Substitutions in a minibinder against a Flexistipes MarR family transcriptional regulator

Target sequence: MTDENLLEKDISMTLAKVFFGMKKIFTKLWSEYDITPEQVGILTILWDEDGLSQHDIAKRSIKDAPSTARLISRLIDRGFVKCVTDRQDRRCTNVFLTEKGRKLEEPAKSIMPEYNSMIYNGISNKEKQELLGILQKMYNNIENIEVKDEENL

Starting binder sequence: MSFDLLFKLLLLIMKLNIRLARKAGKEEHADKMEKDYEKIKNGDEGDDEDDALKEYFKEFLKVN

Every structure and every effect on binding described here comes from computer prediction, and none has been measured.

Trial 1. The binder is altered by p.Phe3Leu in its first helix, where Phe3 rests against target Phe19, Met22, Lys23 and Pro37. Its predicted grip stays about as it was. Leucine keeps Phe19 and Met22 but gives up Lys23 and Pro37, suggesting that an aromatic ring is not essential here. The starting design is retained.

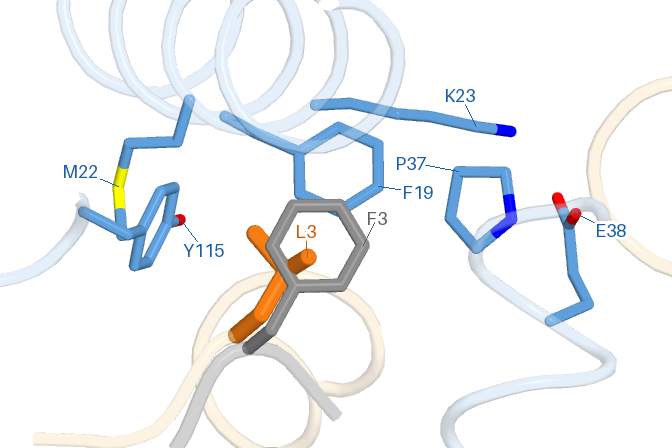
Binder p.Phe3Leu beside target Phe19, Met22, Lys23 and Pro37, with the old side chain gray, the new one orange and target residues blue. Throughout, dashed lines are the polar contacts of just the one model drawn; a bond that most other predictions lack is treated as absent in the text.

Trial 2. Leu9, also in the first helix, nestles among target Leu15, Leu135, Met138 and Tyr139. If the binder undergoes p.Leu9Ser, the complex is expected to form less readily. The model cannot place this variant with confidence, so its contacts are unknown. Small, polar serine probably leaves a greasy pocket unfilled, and Leu9 stays.

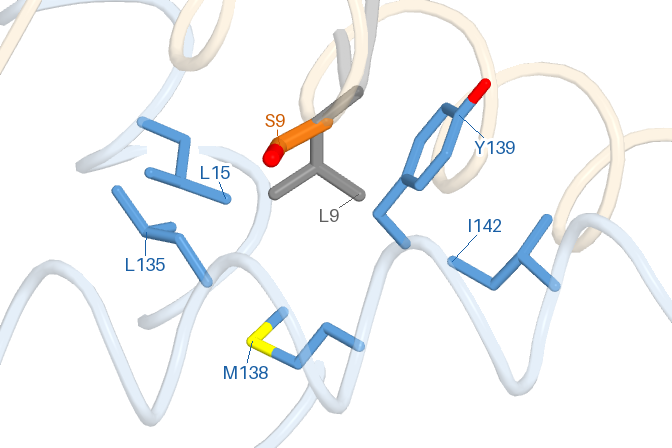
Binder p.Leu9Ser with target Leu15, Leu135, Met138 and Tyr139.

Trial 3. The substitution p.Leu5Phe replaces a first-helix residue that only grazes target Leu132, Gln136 and Tyr139. The computed result is tighter binding. Phenylalanine settles against target Leu135, Gln136 and Tyr139, its larger ring apparently covering a surface that leucine could hardly reach. This becomes the best design so far.

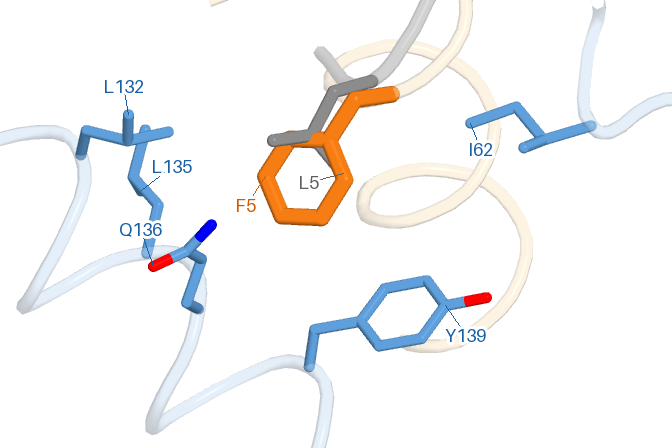
Binder p.Leu5Phe with target Leu132, Leu135, Gln136 and Tyr139.

Trial 4. Next, p.Phe3Met changes the binder ring that now touches target Phe19, Lys23 and Pro37. What it produces is tighter predicted binding. Methionine keeps Phe19 and Lys23, loses Pro37, and adds Met22 and Phe26. A flexible nonpolar chain may follow this hollow toward Phe26 more easily than a rigid ring. Met3 is carried forward.

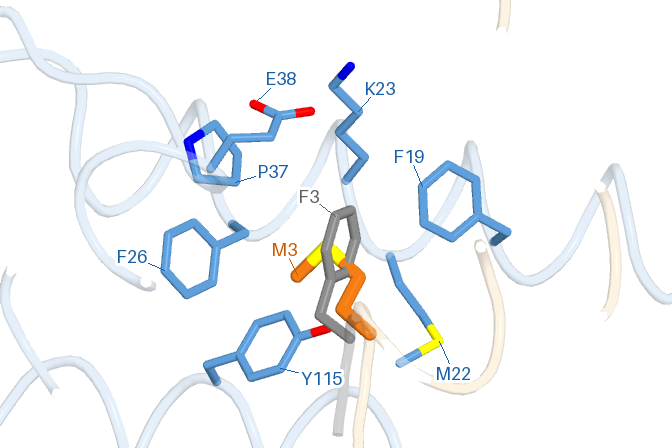
Binder p.Phe3Met with target Phe19, Met22, Lys23, Phe26 and Pro37.

Trial 5. Ile40, in the binder's second helix, leans on target Phe20. With p.Ile40Tyr, the binder is predicted to grip worse. Tyrosine meets target Phe19 instead. Some contacts appear elsewhere, but binder Asp4 loses its salt bridge to target Lys63, and binder Leu53 leaves target Ala16. The bulky ring may shift how the binder sits, and it is not kept.

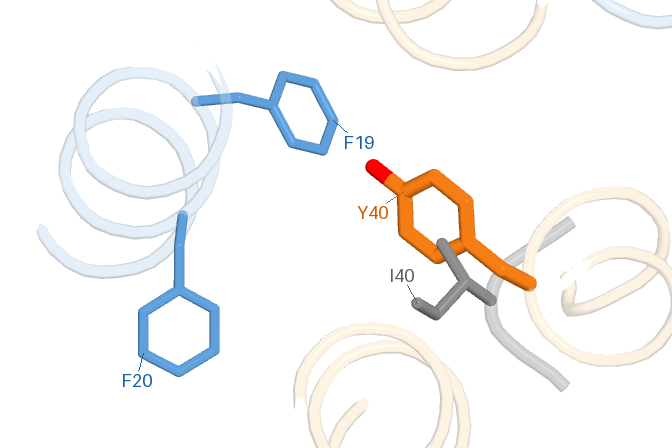
Binder p.Ile40Tyr with target Phe19 and Phe20.

Trial 6. The binder is altered by p.Leu53Tyr in its third helix, where leucine lies against target Ala16 and Phe20. Its modelled grip is thereby tightened. Tyrosine preserves those contacts and extends to target Lys17. The likely benefit is a broad ring covering more of the target helix, with a hydroxyl that tolerates water. Tyr53 joins the best design so far.

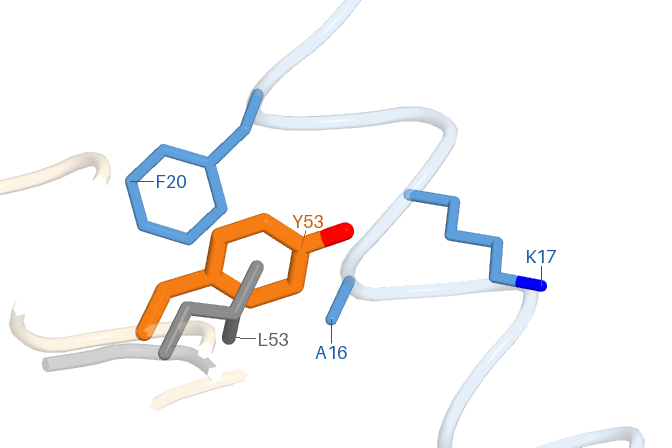
Binder p.Leu53Tyr with target Ala16, Lys17 and Phe20.

Trial 7. Asp50, in the same binder helix, falls just short of firm contact with target Phe20 and Lys24. If the binder undergoes p.Asp50Glu, the complex is expected to form more readily. Glutamate lies against Phe20 and makes a salt bridge with Lys24. Its extra methylene seems to bring the negative charge within reach, although contacts also shift elsewhere. Glu50 is adopted.

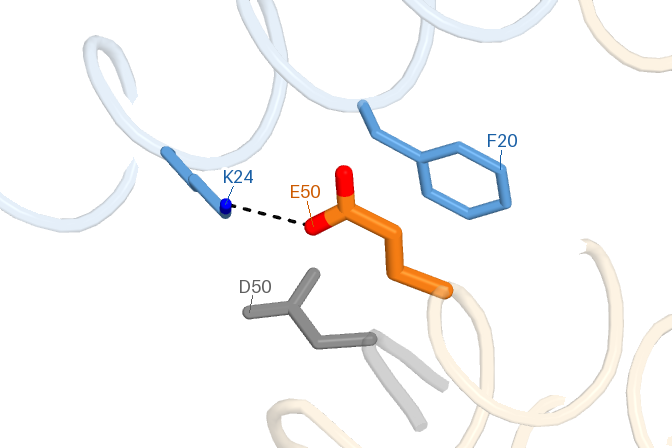
Binder p.Asp50Glu with target Phe20 and Lys24.

Trial 8. The substitution p.Glu34Lys reverses the charge of a second-helix residue that has no lasting contact with the target. Computed binding is essentially unaltered. Lysine finds no steady partner either, which probably explains why the charge matters so little. Glu34 remains.

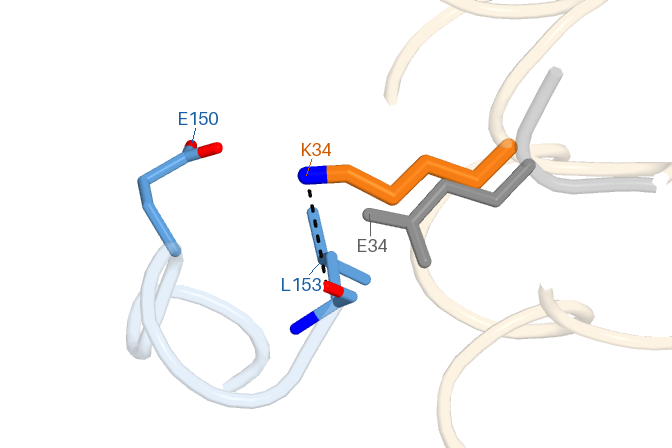
Binder p.Glu34Lys with target Glu150 and Leu153.

Trial 9. In the binder's first helix, p.Arg19Lys replaces an arginine that only brushes target Glu146 and Asp149. It produces about the same predicted binding. Lysine does form a salt bridge with Asp149, but exchanging one positive residue for another may offer little at this acidic patch. Arg19 is retained.

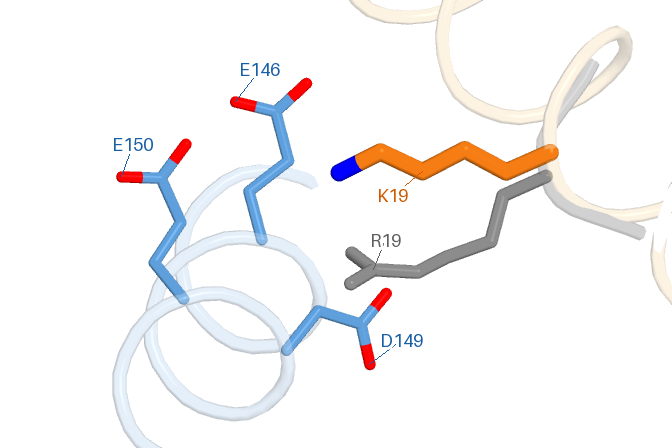
Binder p.Arg19Lys with target Glu146 and Asp149.

Trial 10. Binder Met3 sits against target Phe19, Met22, Lys23 and Phe26. With p.Met3Leu, the modelled grip is about the same. Leucine touches the same residues, including Phe26, which it missed in trial 1. Covering this patch may therefore matter more than which of these side chains does it. Met3 stays.

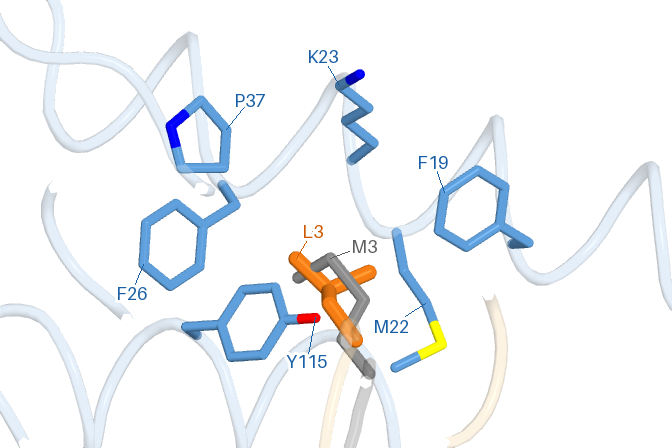
Binder p.Met3Leu with target Phe19, Met22, Lys23 and Phe26.

Trial 11. The binder is altered by p.Met3Ile, p.Leu10Trp, p.Ile13Trp and p.Asn64Gln together. Met3 occupies the patch just described, Leu10 touches target Ala16, Ile13 touches target Ile142, and the terminal Asn64 has a backbone hydrogen bond with target Lys9. The predicted grip is greatly loosened. Ile3 loses target Lys23, Trp10 adds target Phe19, Trp13 trades Ile142 for target Ser12, and Gln64 only skims Lys9. Two tryptophans may crowd the first helix's binding face, but no single substitution can be blamed. All are discarded.

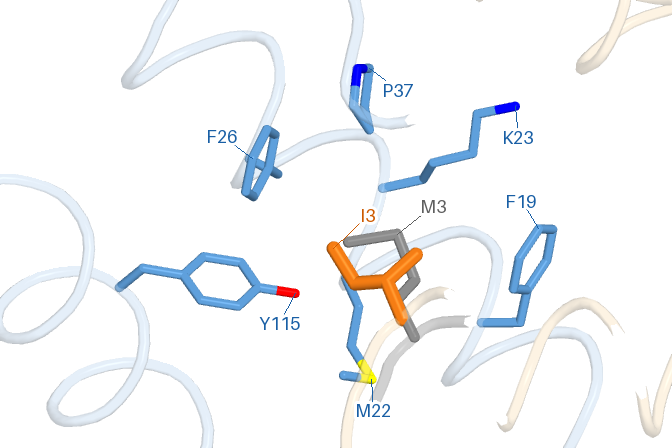
Binder p.Met3Ile with target Phe19, Met22, Lys23 and Phe26.

Trial 12. Phe57, in the binder's third helix, presses on target Lys9 and Met13. If the binder undergoes p.Phe57Asn, the complex is expected to form less readily. Asparagine scarcely reaches Met13, and binder Tyr53 loses contact with that methionine too. A short polar side chain probably cannot replace the ring's nonpolar surface, so Phe57 is kept.

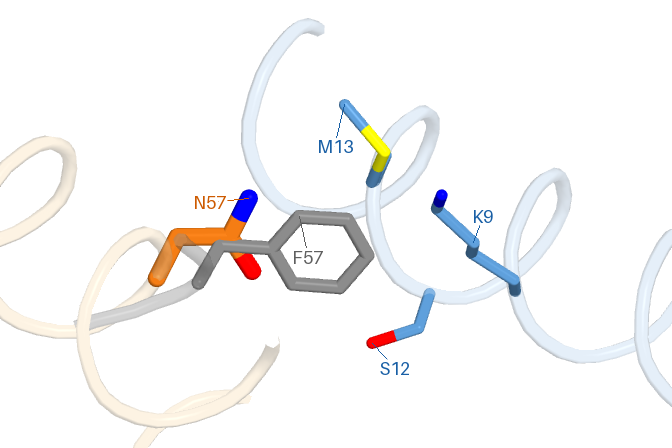
Binder p.Phe57Asn with target Lys9, Ser12 and Met13.

Trial 13. The substitution p.Lys8Leu changes a first-helix residue lying along target Ile62 and Tyr139. The calculation gives essentially unaltered binding. Leucine keeps Tyr139 and loses Ile62, suggesting that the positive charge is dispensable and that a greasier side chain adds little. Lys8 remains.

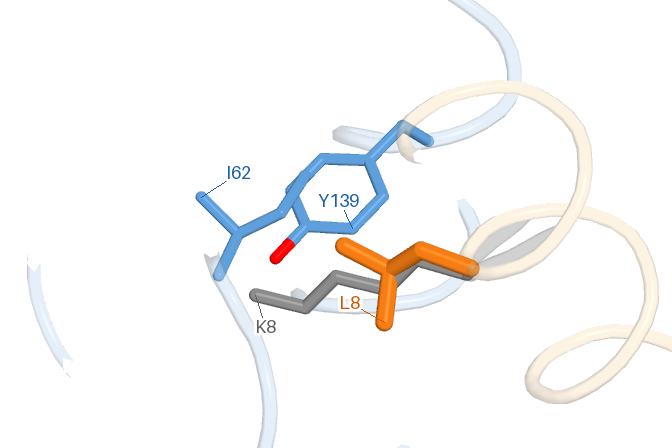
Binder p.Lys8Leu with target Ile62 and Tyr139.

Trial 14. Now p.Glu50Arg replaces the binder glutamate that rests on target Phe20 and pairs with target Lys24. What it produces is weaker predicted binding. Arginine still touches Phe20 but puts a positive charge beside Lys24, probably turning attraction into repulsion. Together with trial 7, this suggests that the position needs both reach and negative charge. Glu50 stays.

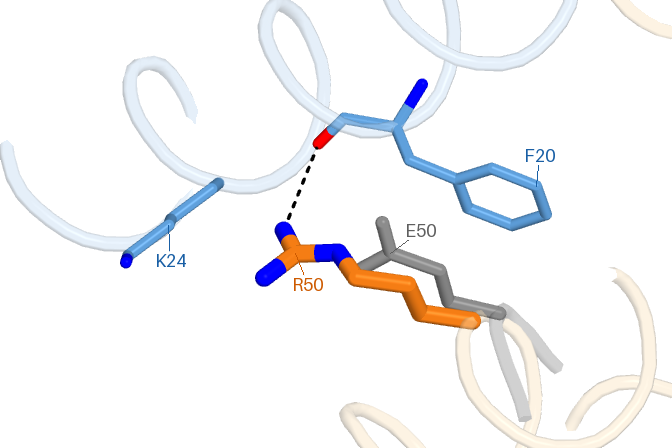
Binder p.Glu50Arg with target Phe20 and Lys24.

Trial 15. Here p.Met3Ile, p.His29Leu, p.Asp51Glu and p.Tyr53Phe are combined. Binder Met3 touches target Phe19, Met22, Lys23 and Phe26, while binder Tyr53 covers target Met13, Ala16 and Phe20. Binder His29 and Asp51 make no steady contact. With these substitutions, the binder is predicted to grip worse. Ile3 exchanges Lys23 for target Pro37 and Tyr115, Phe53 exchanges Met13 and Ala16 for Phe19, and Leu29 and Glu51 remain unengaged. Binder Lys23 also loses its salt bridge to target Asp149. Altered packing at positions 3 and 53 could be responsible, but the effects cannot be separated. None is carried forward.

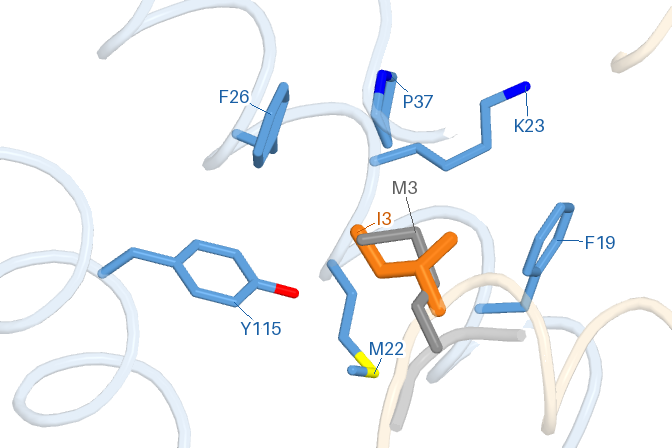
Binder p.Met3Ile with target Phe19, Met22, Phe26, Pro37 and Tyr115.

Trial 16. The binder is altered by p.Ser2Met, p.Arg19Lys, p.Asp44Glu and p.Glu49Gln. Ser2 and the loop residue Asp44 have no steady partner, and Arg19 grazes target Glu146 and Asp149. Glu49, in the third helix, touches target Phe20 and pairs with target Lys23, but lies near the like-charged target Glu38. The predicted grip is tightened.

Binder Met2 now meets target Met22 and Leu132, while binder Met1 loses its hold on target Leu132 and Leu135. Lys19 forms salt bridges with Glu146 and Asp149. Glu44 gains a salt bridge to target Arg74, a hydrogen bond to target Thr36 and a backbone hydrogen bond with target Lys23, though it also approaches Glu38. Gln49 keeps Phe20 and hydrogen-bonds to target Lys23, presumably escaping repulsion from Glu38. The credit belongs to the set, especially as p.Arg19Lys alone made little difference, and all four are kept.

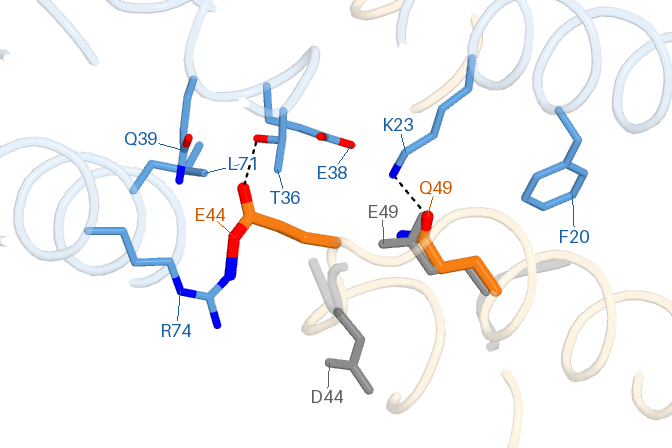
Binder p.Asp44Glu and p.Glu49Gln with target Phe20, Lys23, Thr36, Glu38 and Arg74.

The design from trial 16 is the best overall, with a confidently modelled interface and far better predicted binding than the start. It carries p.Ser2Met, p.Phe3Met, p.Leu5Phe, p.Arg19Lys, p.Asp44Glu, p.Glu49Gln, p.Asp50Glu and p.Leu53Tyr.

Final binder sequence: MMMDFLFKLLLLIMKLNIKLARKAGKEEHADKMEKDYEKIKNGEEGDDQEDAYKEYFKEFLKVN

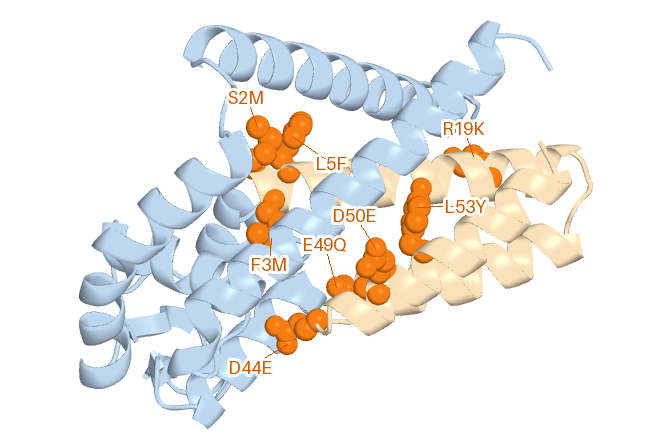
The final complex, with the target pale blue, the binder pale orange and side chains that differ from the start as orange spheres.

For this target, the predictions favor a nonpolar face on the binder's first helix. That means methionine or leucine at position 3 against target Phe19, Met22 and Phe26, phenylalanine at 5 against target Leu135 and Tyr139, and leucine at 9 beside target Met138. On the third helix, they favor tyrosine at 53 and phenylalanine at 57 over target Met13, Ala16 and Phe20, with glutamate at 50 reaching target Lys24. Binder Met2, Lys19, Glu44 and Gln49 are supported as a group, while the substitutions tried at 8 and 34 make little predicted difference.

The predictions argue against small polar residues at binder positions 9 and 57, tyrosine at 40 and positive charge at 50. Tryptophans at 10 and 13 and isoleucine at 3 also call for caution, although they were tried only in combinations.